The target is thioredoxin from Pontimonas: MPVTITLIGKPGCHLCDDARAVIAEVADDALDVEFDEVSLDDNPLWSELYGELIPVVLVNGKELAHWRVDKKELSHAVNTALAEAS

The starting nanobody, numbered sequentially rather than by an antibody scheme: EVQLVESGGGLVQPGGSLRLSCTTSTSSYILKVAGWYRQAPGKQRELVASIDSDGKTDYADSMKGRFTISRDNARNTVFLEMNNLTTEDTAVYYCNALFADGDGTIVVYWGQGTQVTVSS

A model of the two together, with the target as the first chain:
Amino acid sequence: MPVTITLIGKPGCHLCDDARAVIAEVADDALDVEFDEVSLDDNPLWSELYGELIPVVLVNGKELAHWRVDKKELSHAVNTALAEAS
Amino acid sequence: EVQLVESGGGLVQPGGSLRLSCTTSTSSYILKVAGWYRQAPGKQRELVASIDSDGKTDYADSMKGRFTISRDNARNTVFLEMNNLTTEDTAVYYCNALFADGDGTIVVYWGQGTQVTVSS
């Protein structure tokens, strides 16, 4: 069962671009990892609640970090989730 | 753990109506926003409607008064009433919910989806 990394962000967001780069590196190093992005531009009610916290990075639906995400932390969370899915 | 269970999909003729239901099962998370999304074959998943904990709603422009989102807090259930359906509404409809835990950590879950098919 694949592990999903989700980014809540928006276009034109510099910190979101940084987070996407970290996510790409982690996903490239692992099997059975999927990436999903949810844009606040498309979700006004989410934007009202969490517009100042983006980017938010989630692993299997649960927030791991917001604003900045550390590669080692994300890799660990993903590998832990992969082990639990087996 | 959170589970979202959709029901109410099916086959309906053009002009018909359906009501979708999404029941949440959690004791530790607080629902902040729930919504319905749909995905037709070969297309991107798109927002249909969302509703927050205060009852404020948002609808995609293309749903223009044909669809109504509502909720029953006592039953932890969110509804999508769909009227005047056309073949263009054929898709898998997914329930989605954004929660917070006691520390304010964001939690997001999707249902498995329910098929809606509009065909004469």
């Amino acid at each position: 069962m694949p592990v999903t990394i989700t980014l809540i962000g928006k276009p034109g967001c510099h910190l979101c671009d940084d987070a996407r780069a970290v996510i790409a590196e982690v996903a490239d190093d692992a099997l059975d990892v999927e990436f999903d992005e949810v844009s606040l531009d498309d979700n006004p009610l989410w934007s009202e609640l969490y517009g100042e916290l983006i980017p938010v990075v989630l692993v299997n639906g649960k927030e791991l970090a917001h604003w900045r995400v550390d590669k080692k932390e994300l890799s660990h969370a993903v590998n832990t989730a992969l082990a639990e899915a087996s | 753990e959170v589970q979202l269970v959709e029901s109410g999909g099916g086959l309906v003729q053009p002009g018909g109506s359906l009501r979708l239901s999404c029941t949440t099962s959690t004791s530790s998370y607080i629902l902040k926003v729930a919504g319905w999304y749909r995905q037709a074959p070969g297309k991107q998943r798109e927002l249909v409607a969302s509703i927050d904990s205060d009852g404020k709603t948002d609808y995609a422009d293309s749903m223009k008064g044909r669809f109504t989102i509502s909720r029953d807090n006592a039953r932890n259930t969110v509804f999508l009433e769909m009227n005047n359906l056309t073949t263009e509404d054929t898709a898998v409809y997914y329930c989605n919910a954004l929660f917070a835990d006691g520390d304010g950590t964001i939690v997001v879950y999707w249902g498995q989806g329910t098929q809606v098919t509009v065909s004469s």

All structures and binding effects here are predictions from modelled interfaces, not measurements.

The first change is V108→L, and its predicted effect is a tighter hold on the target. This CDR3 residue keeps its backbone hydrogen bond with target G61 and still rests against target W46, though it loses target L58. Leucine may fit the tryptophan better, and an unfavorable approach between binder D52 and target E48 also disappears. This mutant becomes the reference, the design that further substitutions build on.

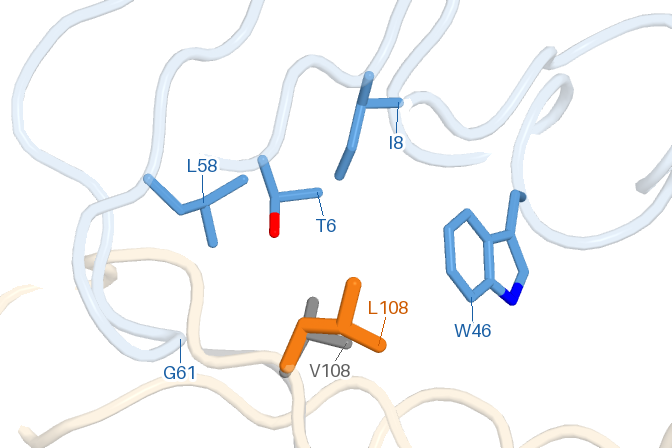
V108→L near target W46, L58 and G61, with the old side chain gray, the new one orange and target residues blue. In every panel, a dashed line is a polar contact in that particular model; the discussion ignores those that don't recur across predictions.

I106→M is expected to weaken binding. In CDR3, isoleucine lies against target Y50, V56 and E63, whereas methionine keeps only the Y50 packing and one of two hydrogen bonds with E63. A flexible, unbranched chain probably fills this site less well, and the reference stays.

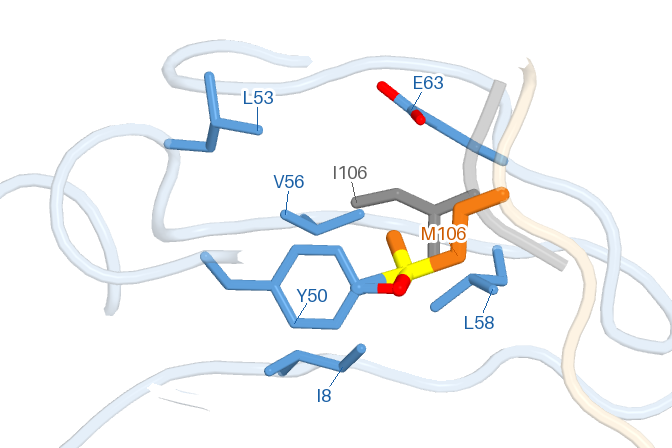
I106→M among target Y50, V56 and E63.

Were the binder to take on D58→N + T105→I, predicted binding would hardly change. Position 58 in CDR2 still meets target P44 and L45, and position 105 in CDR3 still meets target K62 and E63. Neither the charge at 58 nor the hydroxyl at 105 looks essential, but the pair is not kept.

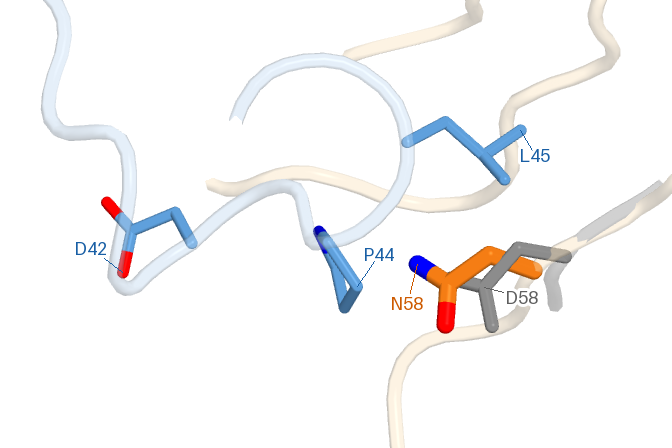
D58→N beside target P44 and L45.

The verdict on L98→V + Y109→N: probably a far worse binder. Both sit in CDR3, where valine still reaches target W46 and Y50 and asparagine gives up a glancing contact with target N60. The shorter valine may cover the aromatic rings poorly, or the tyrosine may have supported the loop. The effects cannot be separated, and both substitutions are dropped.

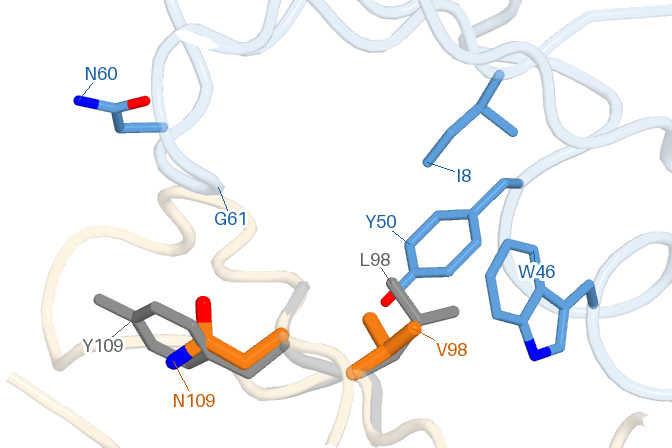
L98→V + Y109→N with target W46, Y50 and N60.

Grafting D58→G + Y109→W onto the reference leaves its modelled grip about the same. Glycine gives up most of the packing against target P44 and L45, while tryptophan only grazes target N60, as tyrosine did. New contacts elsewhere, including binder V33 with target L49, may compensate. The reference is unchanged.

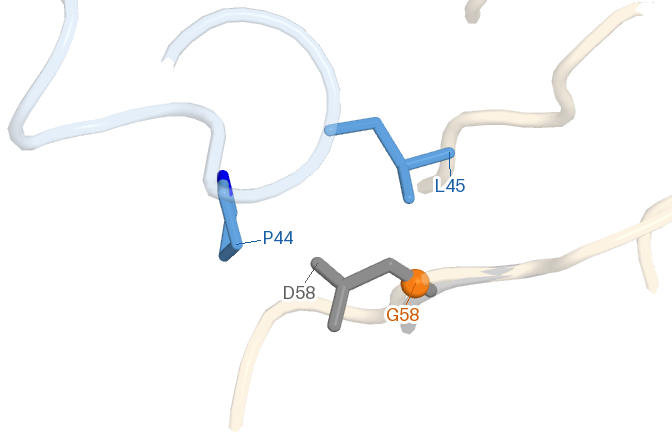
D58→G beside target P44 and L45.

For S50→Y + T105→D, the prediction is that binding worsens sharply. The new CDR2 tyrosine presses against target N43 and W46, and binder Y37 loses its packing with that asparagine. Aspartate 105 loses target K62 and puts a negative charge near target E63. Either crowding or repulsion could be responsible, and the mutant is set aside.

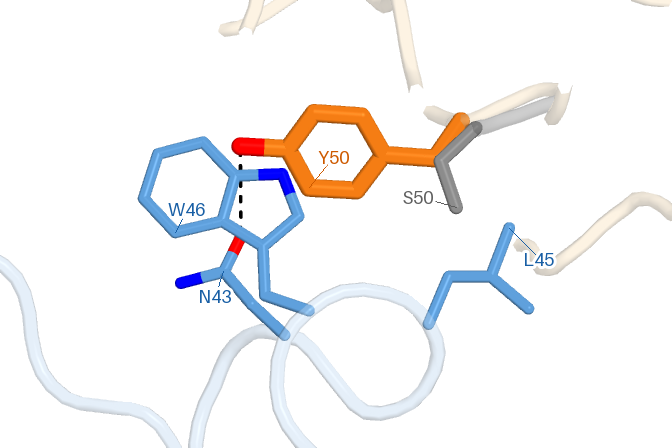
S50→Y next to target N43, L45 and W46.

The next change is K56→A + L108→R, and the predicted hold is far looser. No reliable pose emerges, so the new contacts are unknown. Alanine cannot form the CDR2 lysine's salt bridge with target E48, and arginine would bring a charge to where leucine covers target W46. Either might hurt, and neither is kept.

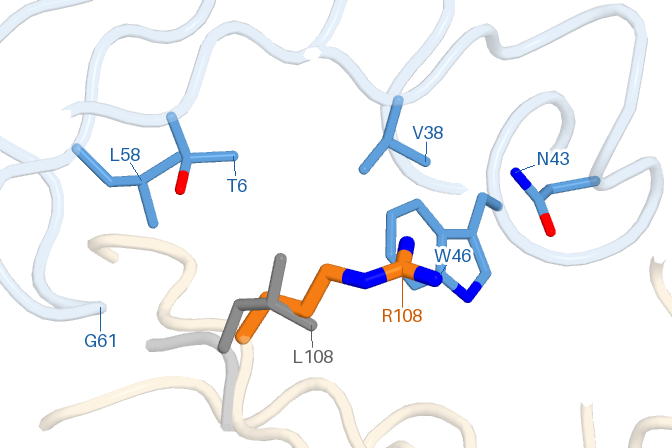
L108→R laid onto the earlier design's pose, near target W46, L58 and G61.

K32→V + N96→R is expected to weaken binding greatly. Both positions go from marginal contact to real packing, the CDR1 valine with target Y50 and the CDR3 arginine with target V38 and W46. However, binder R45 loses its salt bridge to target D36. That loss, or the cost of placing arginine among nonpolar groups, may outweigh the gains, and the reference stands.

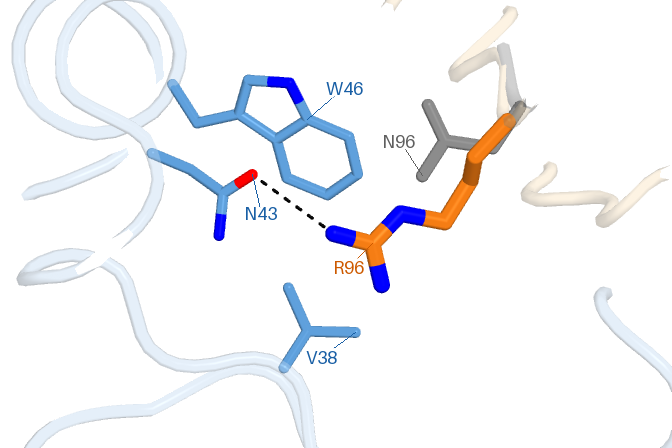
N96→R near target V38, N43 and W46.

If the binder took on I106→L + L108→H, the computed result would be a large loss of binding. The complex has no dependable pose, so contacts cannot explain it. Both original residues form backbone hydrogen bonds to the target, and the more polar histidine may be a poor replacement beside target W46, but neither substitution is isolated. The pair is discarded.

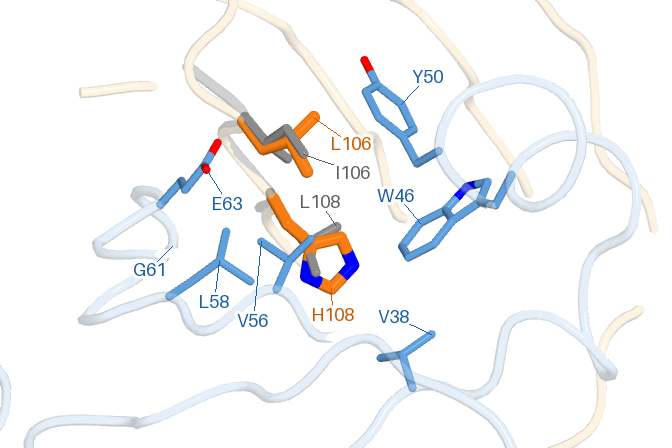
I106→L + L108→H with target W46, Y50, G61 and E63.

The call on I51→H: probably a worse binder. This CDR2 position only brushes target L45 before and after, yet binder K56 loses its packing on that leucine and binder D52 approaches the like-charged target E48. This suggests an indirect disturbance of the loop, and isoleucine stays.

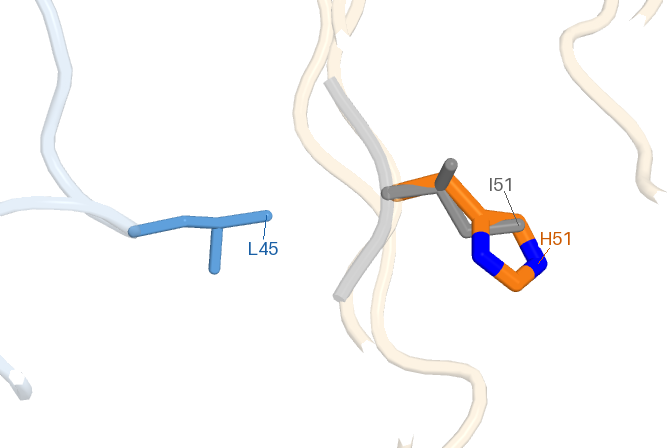
I51→H near target L45.

Putting I51→L + L108→N into the reference loosens its predicted grip. Position 51 remains peripheral, while asparagine keeps the contacts with target W46 and G61, adds target L58 and hydrogen-bonds to target Y50. Elsewhere, binder V33 loses target W46 and binder K56 loses its salt bridge. The new hydrogen bond may not repay these losses and the cost of burying an amide. Neither substitution is retained.

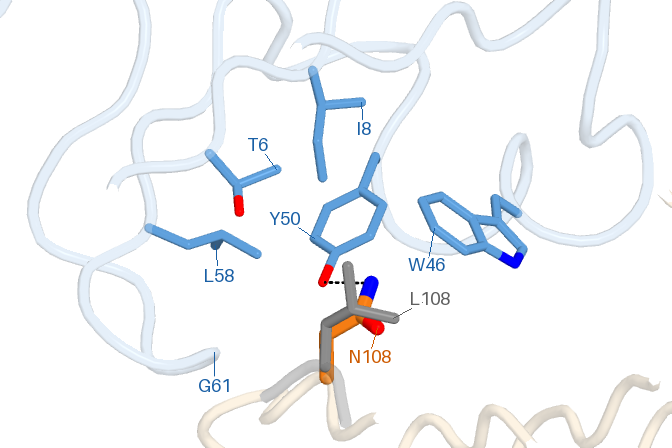
L108→N among target W46, Y50, L58 and G61.

With T57→W + I106→F, modelled binding worsens a great deal. Position 57 in CDR2 just skims target L45 either way. Phenylalanine lies against target L49 and Y50 but loses target V56 and both hydrogen bonds with target E63. The ring may be too bulky to let the backbone pair up, although the tryptophan could contribute too. The mutant is dropped.

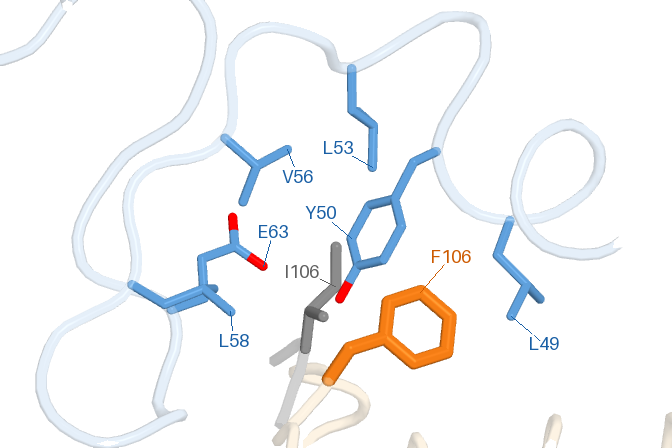
I106→F with target L49, Y50, V56 and E63.

Now the change is V33→I + T105→D, and the predicted hold is tighter. In CDR1, isoleucine keeps target L45 and W46 and extends to L49, plausibly covering more of this hydrophobic helix face. Aspartate again sits near target E63, and binder I106 loses its packing there, so isoleucine is the likelier source of the gain. In hindsight, S50→Y looks like the main problem in the earlier mutant containing T105→D. Both V33→I and T105→D enter the reference.

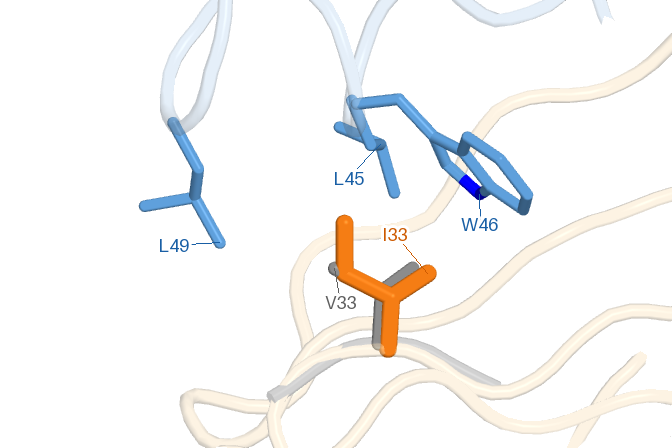
V33→I against target L45, W46 and L49.

I33→W is expected to weaken binding severely. Tryptophan still contacts target L45 and W46 but loses L49, and binder D58 comes away from target L45. The site apparently has room for one more carbon than valine offers, but not for a large ring. Isoleucine remains.

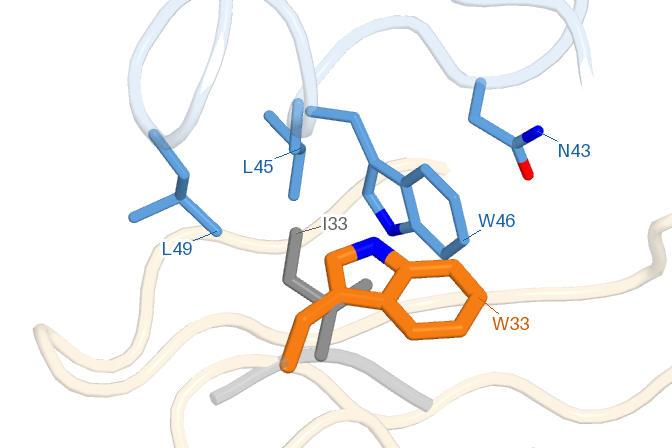
I33→W beside target L45, W46 and L49.

Were S50→T introduced, there would be essentially no change in predicted binding. Serine lightly touches target L45, and threonine adds only a faint contact with target N43. A small hydroxyl side chain seems tolerated in either form, and the reference keeps serine.

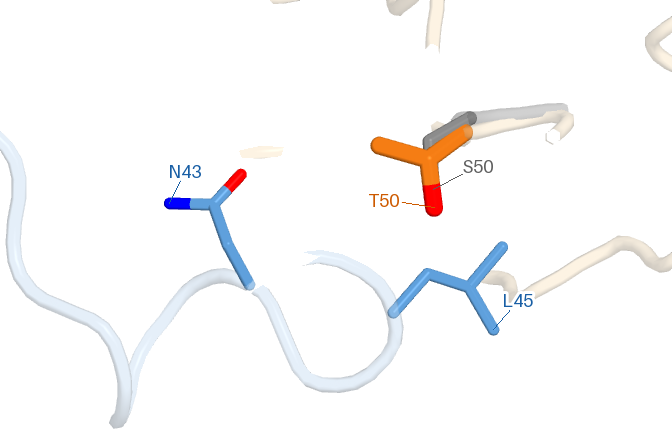
S50→T near target N43 and L45.

The reading on Y29→K + I106→N: probably a much worse binder. Position 29 in CDR1 loses only a slight contact with target K62. Asparagine 106 hydrogen-bonds to target Y50, but gives up the packing on target Y50 and V56 and the backbone bonds to target E63. Losing that anchor is the likelier cause, and the pair is rejected.

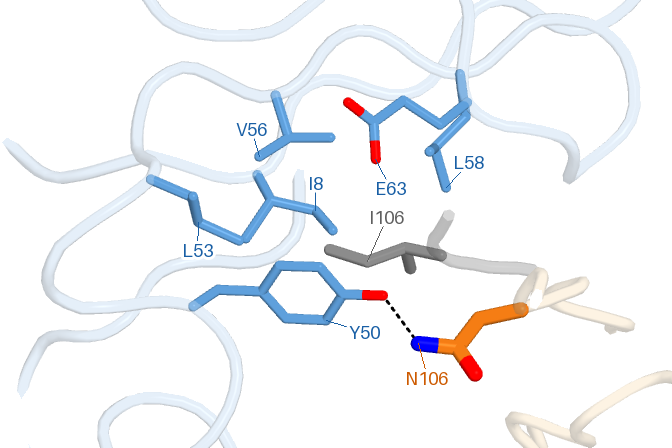
I106→N among target Y50, V56 and E63.

Adding K32→L + S50→E to the reference greatly loosens its computed grip. Leucine settles against target L49 and Y50, while glutamate contacts target L45 and hydrogen-bonds to its backbone. These gains do not explain the result, though burying a carboxylate in a tight space is one possible cost. Neither substitution is carried forward.

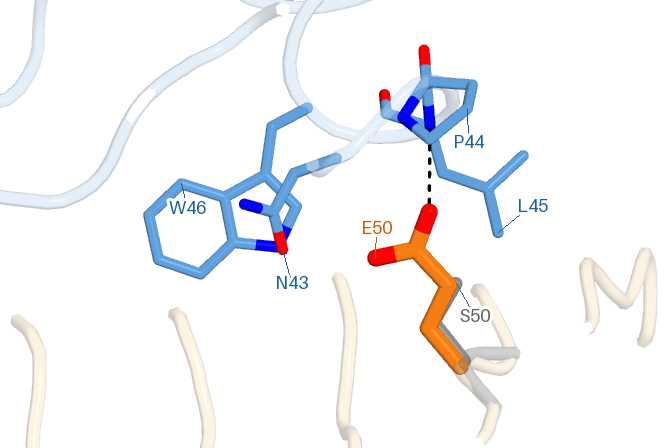
S50→E next to target N43, P44, L45 and W46.

As for K56→T + I106→L, predicted binding improves. Leucine keeps target Y50 and V56 and both hydrogen bonds with target E63, and it also reaches target L53. Threonine gives up the salt bridge to target E48 and most of the contact with target L45, so these appear dispensable. Fuller packing at 106 is a plausible cause, though it is not isolated. The result also points to position 108 as the likelier trouble in the two mutants without a reliable pose. Both substitutions are kept.

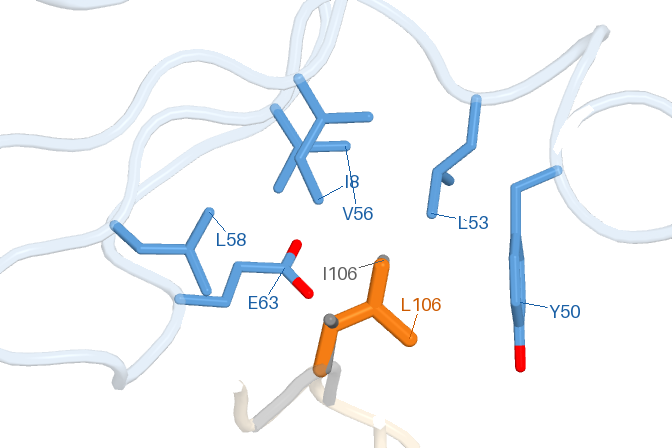
I106→L among target Y50, L53, V56 and E63.

The best design overall carries V33→I + K56→T + T105→D + I106→L + V108→L. Its interface is modelled with confidence, and it is predicted to bind far better than the start: EVQLVESGGGLVQPGGSLRLSCTTSTSSYILKIAGWYRQAPGKQRELVASIDSDGTTDYADSMKGRFTISRDNARNTVFLEMNNLTTEDTAVYYCNALFADGDGDLVLYWGQGTQVTVSS

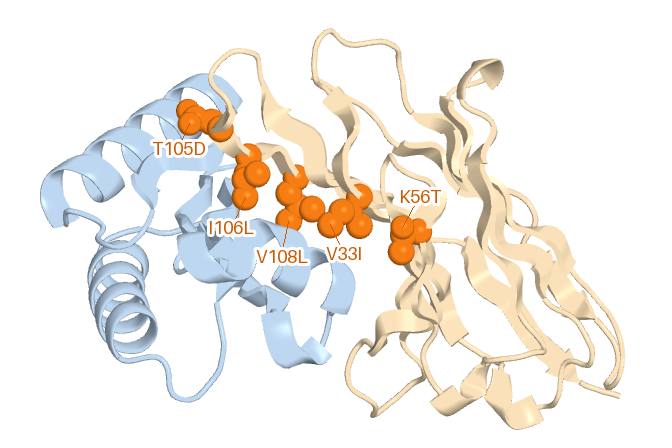
The final complex, with the target pale blue, the binder pale orange and side chains that differ from the start as orange spheres.

Against this target, the predictions favor medium-sized, branched aliphatic side chains over the hydrophobic surface around target W46 and Y50. Binder I33 covers target L45, W46 and L49, and binder L98 spans target W46 and Y50. Binder L106 fits among target Y50, L53 and V56, while binder L108 rests on target W46. Those last two positions also supply backbone hydrogen bonds to target E63 and G61, which are worth preserving. Around this core, the binder's framework residues Y37 and R45 make polar contacts with target N43 and D36.

Binder positions 56, 58 and 105 look more forgiving, whereas 50 is best kept small and 51 left as isoleucine. The predictions disfavor tryptophan at 33 and methionine at 106. With less certainty, because they come paired with other substitutions, they also disfavor an aromatic or polar residue at 106, a polar or charged one at 108, arginine at 96 and a shorter chain at 98. Extra contacts alone are a poor guide, especially when they come from bulky or charged side chains.